# Designing a minibinder for Sedlin

The target is Sedlin from Basidiomycota.

Target sequence: MSYYFCIVGTRDNPIYQADLASKPAGFGRYNDKHVLQMIAHSSLDVVEDKQFSNNNAMYLKAVDRMNEWTTSAFIAPGNIKFLILHEHKLDDGIRNFFFDVWELFVKVMMNPFHDLNQPIQSASFDAKVRASARKHL

Starting binder sequence: SREAYIEAIREKIKTAPPFKQMFLIIVLLKESGASFAEVFKDFPDILPEERLRSLFEIAKAMGQKELAEEVRELLERN

Backbone model:
């Protein structure tokens, strides 16, 4: 199973990204990373339309599909967006993963010197995101 | 020092974008022990409903149940 996860800032800027997959060699379209980034970026317009239509619900299940990839989204307060691209049938695992990462994100932002749109480069954050992915995805 | 840290937070709040301000306000409450009334007097921009809703969601994610309840009560008064 393969997933591409990213956090997008208030200026549609990347804050964090991860390939969240069990990895045989060549898995997850490893050589297609730029395509996954383009798919995630193109989904932002659809996510914003759905966000407005759905009474500002935080979790937006399966809001867009492009090729084999389905996009689900989590709209954090302040218009920070978490996006996950997935190939397989959706279940509650993605929702639980999003809320786990939201809690991790909040802890990063509690650092007064980490600016809102600043990329998250913490190895601890990355390890915890990947641990949550193993648990829920 | 702890007092220098708290002062740096207060200065950062003055220039931070609105959503970041909500995180900094929670840090200020935790580190300084200040009351809501004291903080609201100094930073009245957090009183609008959309700001209080952001603060509520952040307080919940932090496990700050007392803060989250206090914010929820403010939201319900309006």
């Amino acid at each position: 199973m393969s997933y591409y996860f990213c956090i997008v800032g208030t200026r549609d800027n990347p804050i964090y990204q991860a390939d969240l997959a069990s990895k045989p060699a060549g898995f997850g379209r490893y050589n297609d990373k730029h395509v996954l980034q383009m798919i995630a970026h193109s989904s932002l317009d659809v996510v914003e339309d759905k966000q407005f239509s759905n009474n500002n619900a935080m979790y937006l299940k399966a809001v867009d599909r492009m090729n084999e990839w389905t996009t689900s989204a989590f709209i954090a307060p302040g218009n920070i967006k978490f996006l996950i691209l997935h190939e397989h049938k959706l279940d509650d695992g993605i929702r639980n993963f999003f809320f786990d990462v939201w809690e991790l994100f909040v802890k990063v932002m509690m650092n007064p010197f980490h600016d809102l749109n600043q990329p998250i480069q913490s190895a601890s954050f990355d390890a915890k995101v990947r641990a949550s992915a193993r648990k829920h995805l | 020092s702890r007092e220098a840290y708290i002062e740096a937070i207060r200065e950062k709040i003055k220039t931070a974008p609105p959503f970041k301000q909500m995180f900094l306000i929670i840090v200020l409450l935790k580190e300084s022990g200040a009351s809501f009334a004291e903080v609201f007097k100094d930073f009245p921009d957090i009183l609008p409903e959309e700001r209080l809703r952001s603060l509520f969601e952040i307080a919940k994610a932090m496990g700050q149940k007392e803060l989250a309840e206090e914010v929820r009560e403010l939201l319900e008064r309006n």

All structures and binding effects described here are computed, not measured.

## 1. What does Phe23Tyr do to the binder?

This substitution is expected to reduce affinity. In the binder's second helix, either ring rests on target Val106, Met109 and Met110, but tyrosine adds a polar hydroxyl. Binder Phe19 loses target Ile80 and Trp102, and binder Lys12 loses its salt bridge to target Asp115, so the cost may lie in disturbed neighbours.

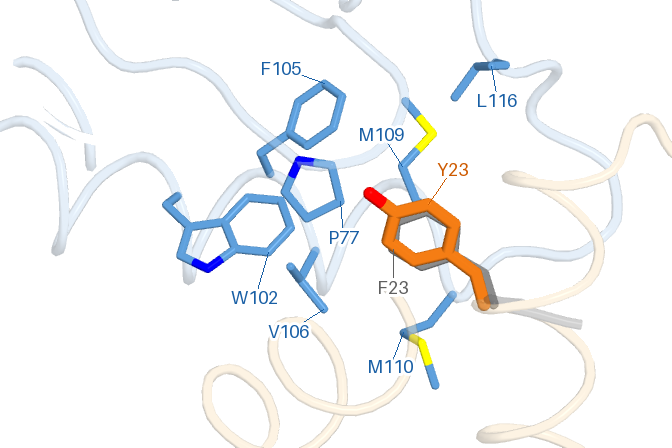
Phe23Tyr near target Val106, Met109 and Met110, with the old side chain gray, the new one orange and target residues blue. Each close-up shows one of several predicted models, with close polar atoms joined by dashes; a bond that most other predictions lack is treated as absent in the text.

## 2. What if Lys20Met and Met62Ile accompany Phe23Tyr?

The mutant is predicted to bind far worse and has no reliable pose. In the parent sequence, Lys20 hydrogen-bonds to the backbone of target Met109, Asn111 and His114, which methionine's side chain cannot do. That loss is a plausible cause, though the other substitutions may contribute.

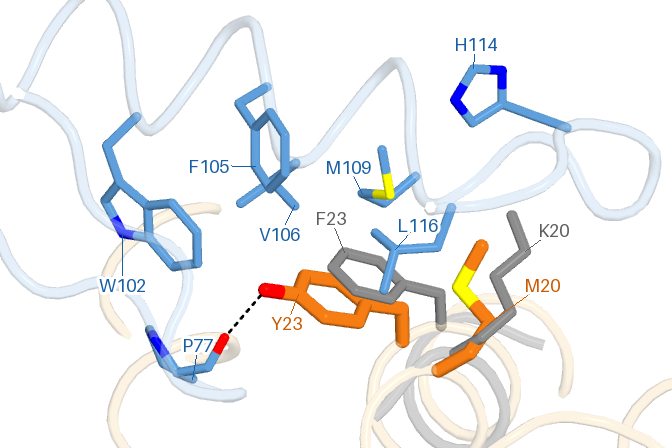
Phe23Tyr and Lys20Met near target Val106, Met109 and His114.

## 3. How do Lys12Ala, Phe19Tyr and Glu57Asp fare?

A large drop in affinity is expected, and the binder's placement becomes uncertain. The substitutions remove the salt bridge to target Asp115, add a hydroxyl to the ring lying against target Ile80, Trp102 and Leu116, and shorten the side chain touching target Pro77. Their effects cannot be separated.

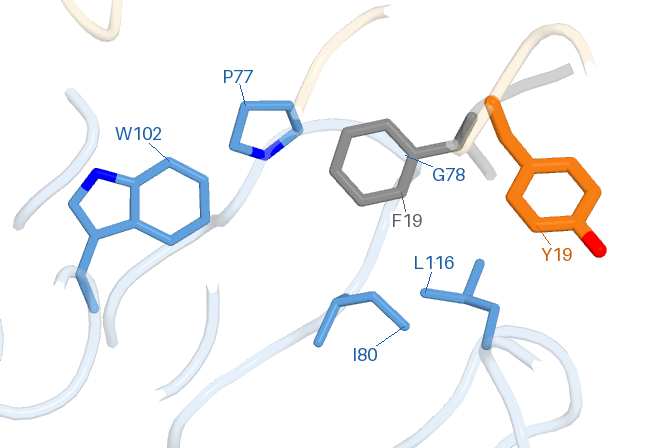
Phe19Tyr near target Pro77, Ile80, Trp102 and Leu116.

## 4. What about Pro17Phe, Phe23Val and Ile58Met?

Predicted binding is much worse, with no trustworthy pose. The binder gives up a rigid loop proline against target Leu116, its ring at position 23, and a branched side chain against target Trp102. Any of these could loosen the fit.

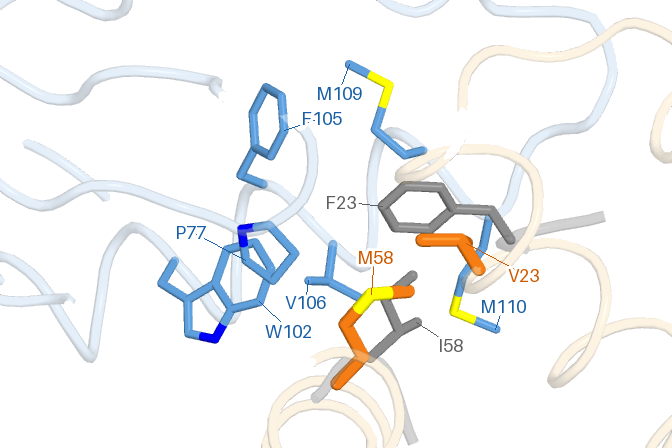
Phe23Val and Ile58Met near target Trp102, Val106 and Met109.

## 5. What follows from Ile26Ala with Leu47Asp?

The pair is expected to reduce affinity. Binder Ile26 lies against target Met110, a contact alanine does not maintain, and binder Phe23 loses Met110 too. Loop position 47 has no lasting target contact either way. Poorer cover of the methionine is a likely explanation, although the aspartate could affect the fold.

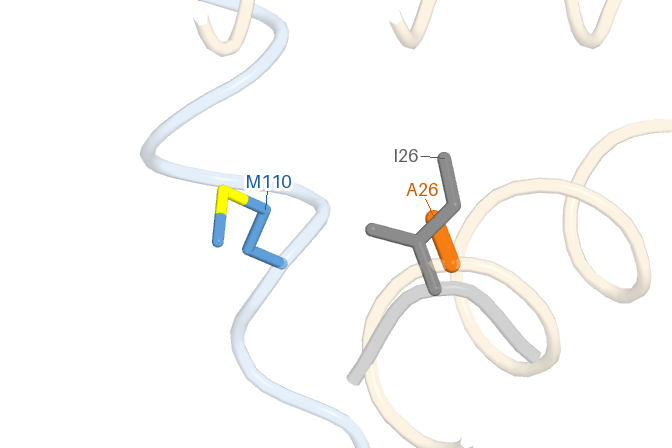
Ile26Ala near target Met110.

## 6. How does Ser54Leu affect binding?

This mutant is predicted to bind better and becomes the parent sequence. In the binder's fourth helix, serine only grazes target Pro77, whereas leucine settles against it, probably because a larger nonpolar side chain suits the proline ring. Binder Tyr5 also gains target Phe113, while binder Ile58 loses target Trp102.

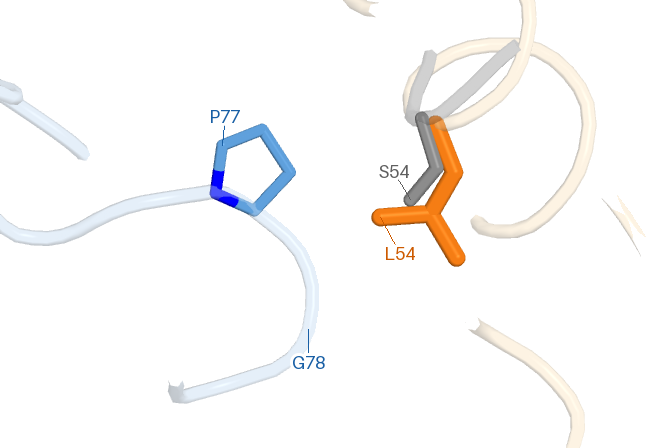
Ser54Leu near target Pro77 and Gly78.

## 7. What happens with Tyr5Phe and Phe23Tyr?

Together they are expected to reduce affinity sharply, leaving no dependable pose. One removes a hydroxyl from the first-helix ring touching target Pro112 and Phe113; the other adds one beside target Val106 and Met109. Neither can be blamed alone.

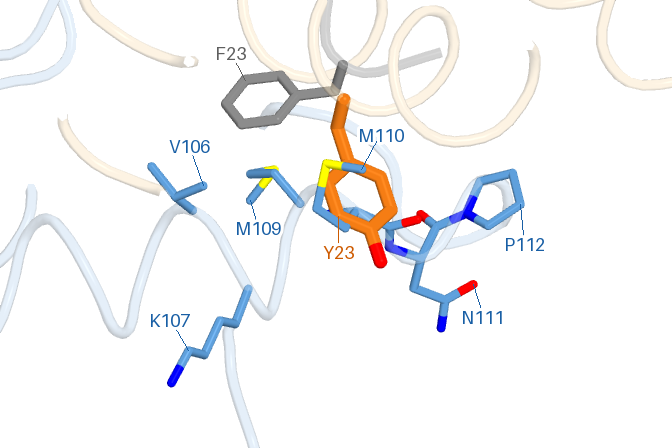
Phe23Tyr, overlaid on the parent sequence's pose, near target Val106, Met109 and Met110.

## 8. Where do Tyr5Leu, Lys12Tyr and Phe19Trp lead?

They lead to far weaker predicted binding and an unresolved pose. Binder positions 5 and 12, both against target Pro112 and Phe113, lose a ring and a charge respectively. Tryptophan may also crowd the site Phe19 occupies by target Ile80 and Leu116, but this mutant cannot establish that.

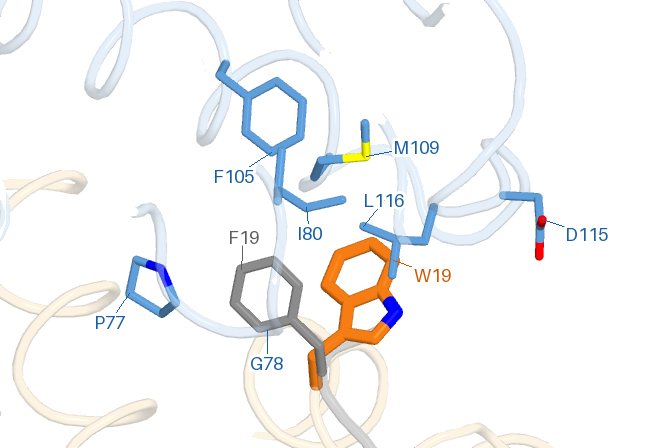
Phe19Trp near target Pro77, Ile80 and Leu116.

## 9. What is the effect of Ala61Glu with Met62Val?

These fourth-helix substitutions are expected to enhance affinity, and both enter the parent sequence. Glutamate keeps alanine's contacts with target Trp102 and Val106, while valine keeps target Met110 but gives up Val106. Binder Leu54 and Glu57 lose target Pro77, so the contacts offer no clear reason for the gain.

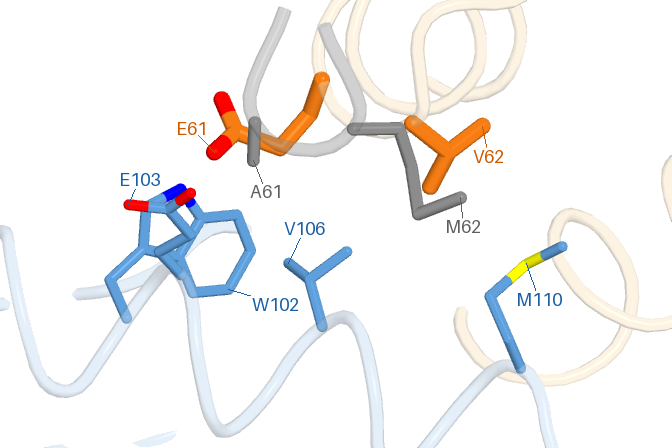
Ala61Glu and Met62Val near target Trp102, Val106 and Met110.

## 10. How does Phe23Tyr behave in this parent sequence?

It is predicted to bind far worse. The ring still meets target Val106, Met109 and Met110, and binder Leu54 even regains target Pro77. The contacts leave the drop unexplained, though the hydroxyl may be poorly accommodated in this arrangement.

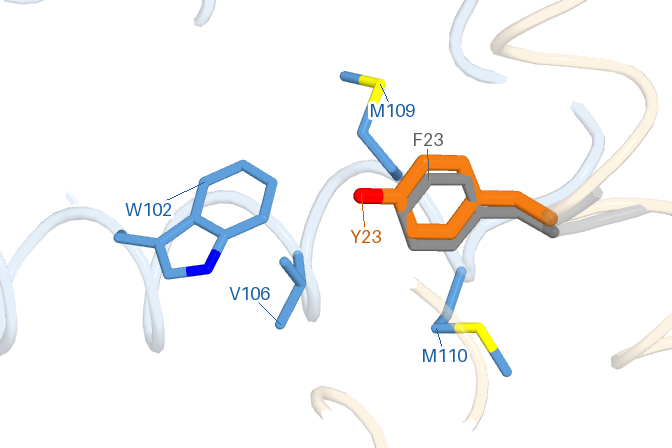
Phe23Tyr near target Trp102, Val106, Met109 and Met110.

## 11. And if Lys12Arg joins Phe23Tyr?

Expected affinity again falls far below that of the parent sequence. Arginine preserves the salt bridge to target Asp115 and adds a hydrogen bond to the backbone of target Pro112, while tyrosine keeps phenylalanine's partners. The extra bond apparently cannot offset the tyrosine's cost here.

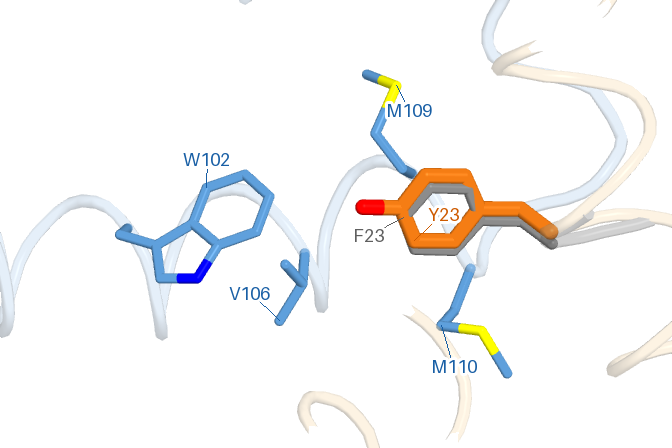
Phe23Tyr near target Val106, Met109 and Met110.

## 12. What does Val27Asp change?

The mutant is predicted to bind worse. Valine, in the binder's second helix, rests on target Met110; aspartate abandons it and only brushes target Pro112. A charged carboxylate is probably a poor neighbour for this nonpolar patch.

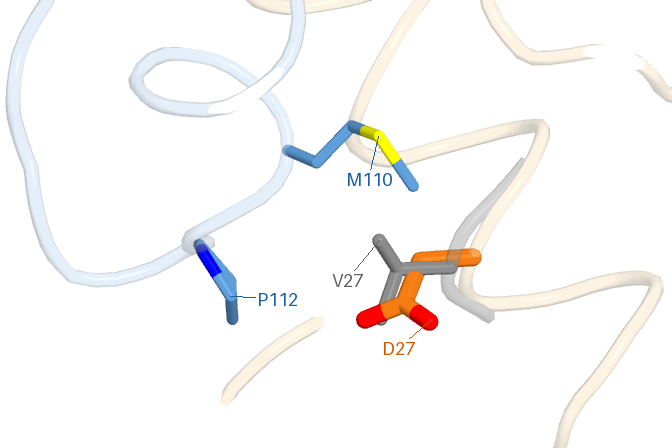
Val27Asp near target Met110 and Pro112.

## 13. How do Lys20Gln and Val62Asn compare?

They are expected to reduce affinity greatly. Glutamine still hydrogen-bonds to the backbone of target Met109 and Asn111 but misses His114, and polar asparagine only skims target Met110. Binder Lys12 also loses its salt bridge. Lysine's charge may suit those backbone carbonyls better, though either substitution could be responsible.

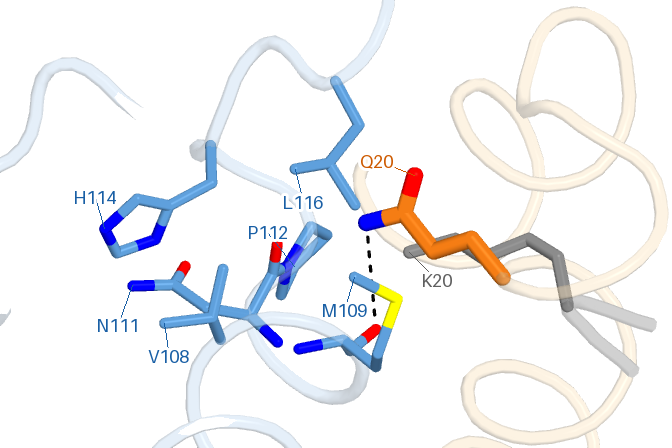
Lys20Gln near target Met109, Asn111 and His114.

## 14. What comes of Phe23Tyr, Ile26Pro and Glu61Ala?

The combination is predicted to bind better and becomes the parent sequence. Tyr23 leaves target Met110 and reaches Trp102 and Phe105, keeping Val106 and Met109. Binder Pro26 holds Met110, now joined by Leu24, while the restored Ala61 sits only lightly against the target helix. Binder Glu50 gains target Pro77, and Tyr5 loses its contacts.

Proline can bend a helix and alanine frees space, so the partners may let tyrosine sit differently. The credit belongs to the combination.

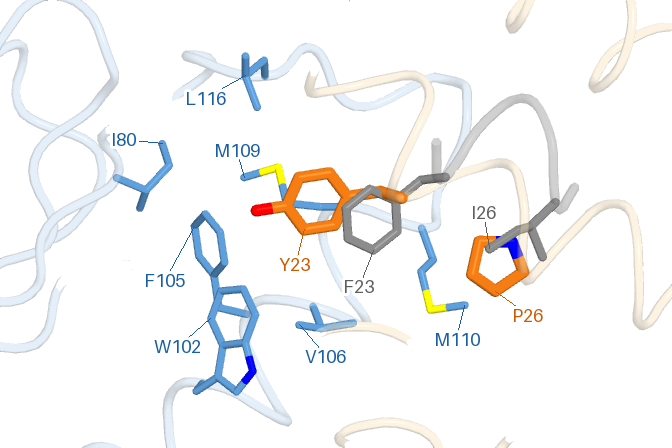
Phe23Tyr and Ile26Pro near target Trp102, Phe105, Met109 and Met110.

## 15. What do Ile9Val and Tyr23Leu do?

Lower affinity is expected. Valine gains firmer contact with target Pro112, but leucine loses target Trp102 and Phe105, and binder Glu50 loses its hydrogen bond to the backbone of target Gly78. The ring's reach seems valuable, although its effect is not isolated.

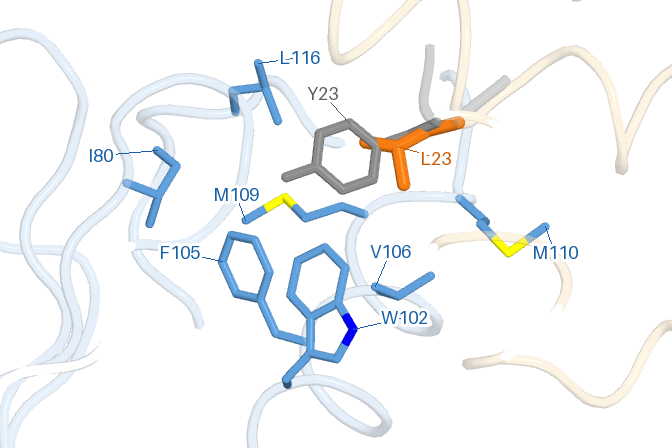
Tyr23Leu near target Trp102, Phe105, Val106 and Met109.

## 16. What happens with Ala61Tyr?

Predicted binding is far worse. Tyrosine contacts target Phe99 and Trp102, where alanine touched little, but binder Glu57 loses Trp102. Since both alanine and flexible glutamate have been accommodated here, the rigid ring may be too bulky.

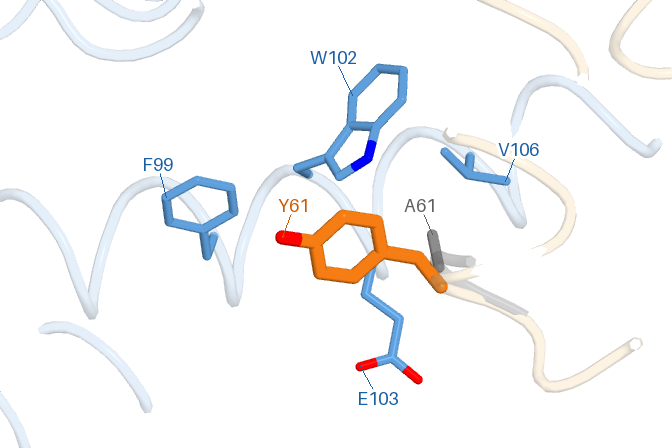
Ala61Tyr near target Phe99, Trp102 and Val106.

## 17. Does Glu57Gln matter?

Affinity is expected to stay about the same, so the parent sequence stands. Both side chains lie against target Met58 and Trp102, suggesting that shape matters more than charge here.

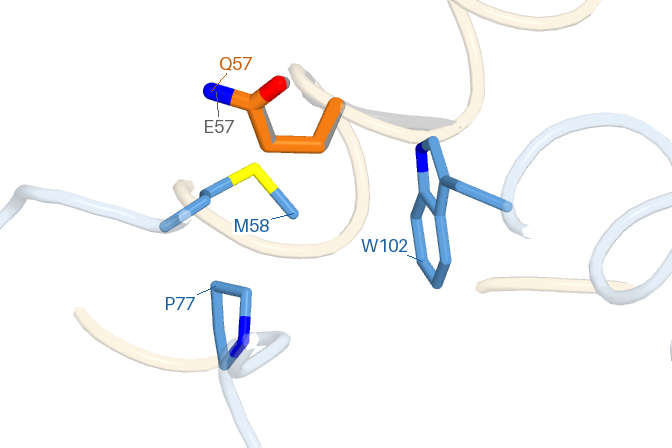
Glu57Gln near target Met58 and Trp102.

## 18. What about Lys12Ile?

Predicted binding is essentially unchanged, and the substitution is not kept. Isoleucine loses the salt bridge to target Asp115, retains Pro112 and adds Phe113. Nonpolar contact may compensate for the lost charge pair.

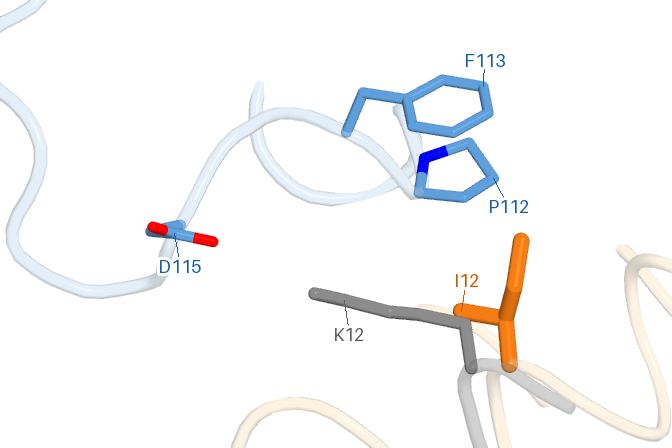
Lys12Ile near target Pro112, Phe113 and Asp115.

## What does Sedlin want from a binder?

The best design is mutant 14, carrying Phe23Tyr, Ile26Pro, Ser54Leu and Met62Val. It has a confidently modelled interface and is predicted to bind far better than the starting sequence.

Final sequence: SREAYIEAIREKIKTAPPFKQMYLIPVLLKESGASFAEVFKDFPDILPEERLRLLFEIAKAVGQKELAEEVRELLERN

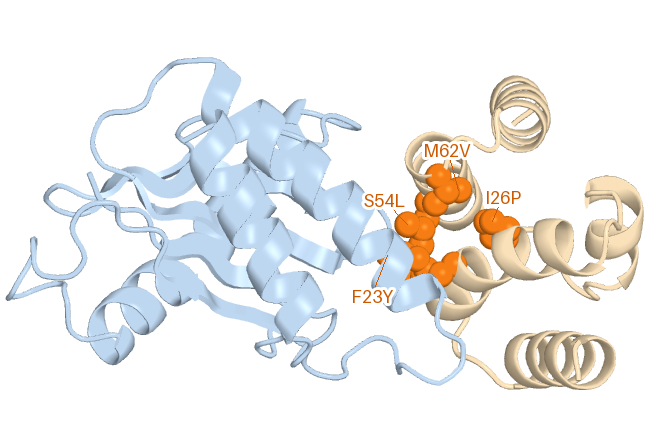
The final complex, with the target pale blue, the binder pale orange and side chains that differ from the start as orange spheres.

The predictions favor nonpolar cover for the target helix running from Trp102 to Met110. Binder Leu24, Pro26, Val27 and Val62 surround Met110, Ile58 meets Val106, and Leu54 bridges target Pro77 and Trp102. Position 23 appears to suit an aromatic ring, with tyrosine favored only alongside Pro26 and Ala61.

At the target's loops, the predictions support keeping binder Lys20 for its backbone hydrogen bonds, along with Phe19 and Glu50 beside target Gly78, though none was changed alone. Position 12 accepts lysine or isoleucine, and position 57 glutamate or glutamine.

They argue against a bulky ring at position 61, a charge at position 27 and, less certainly, small or polar replacements elsewhere around target Met110.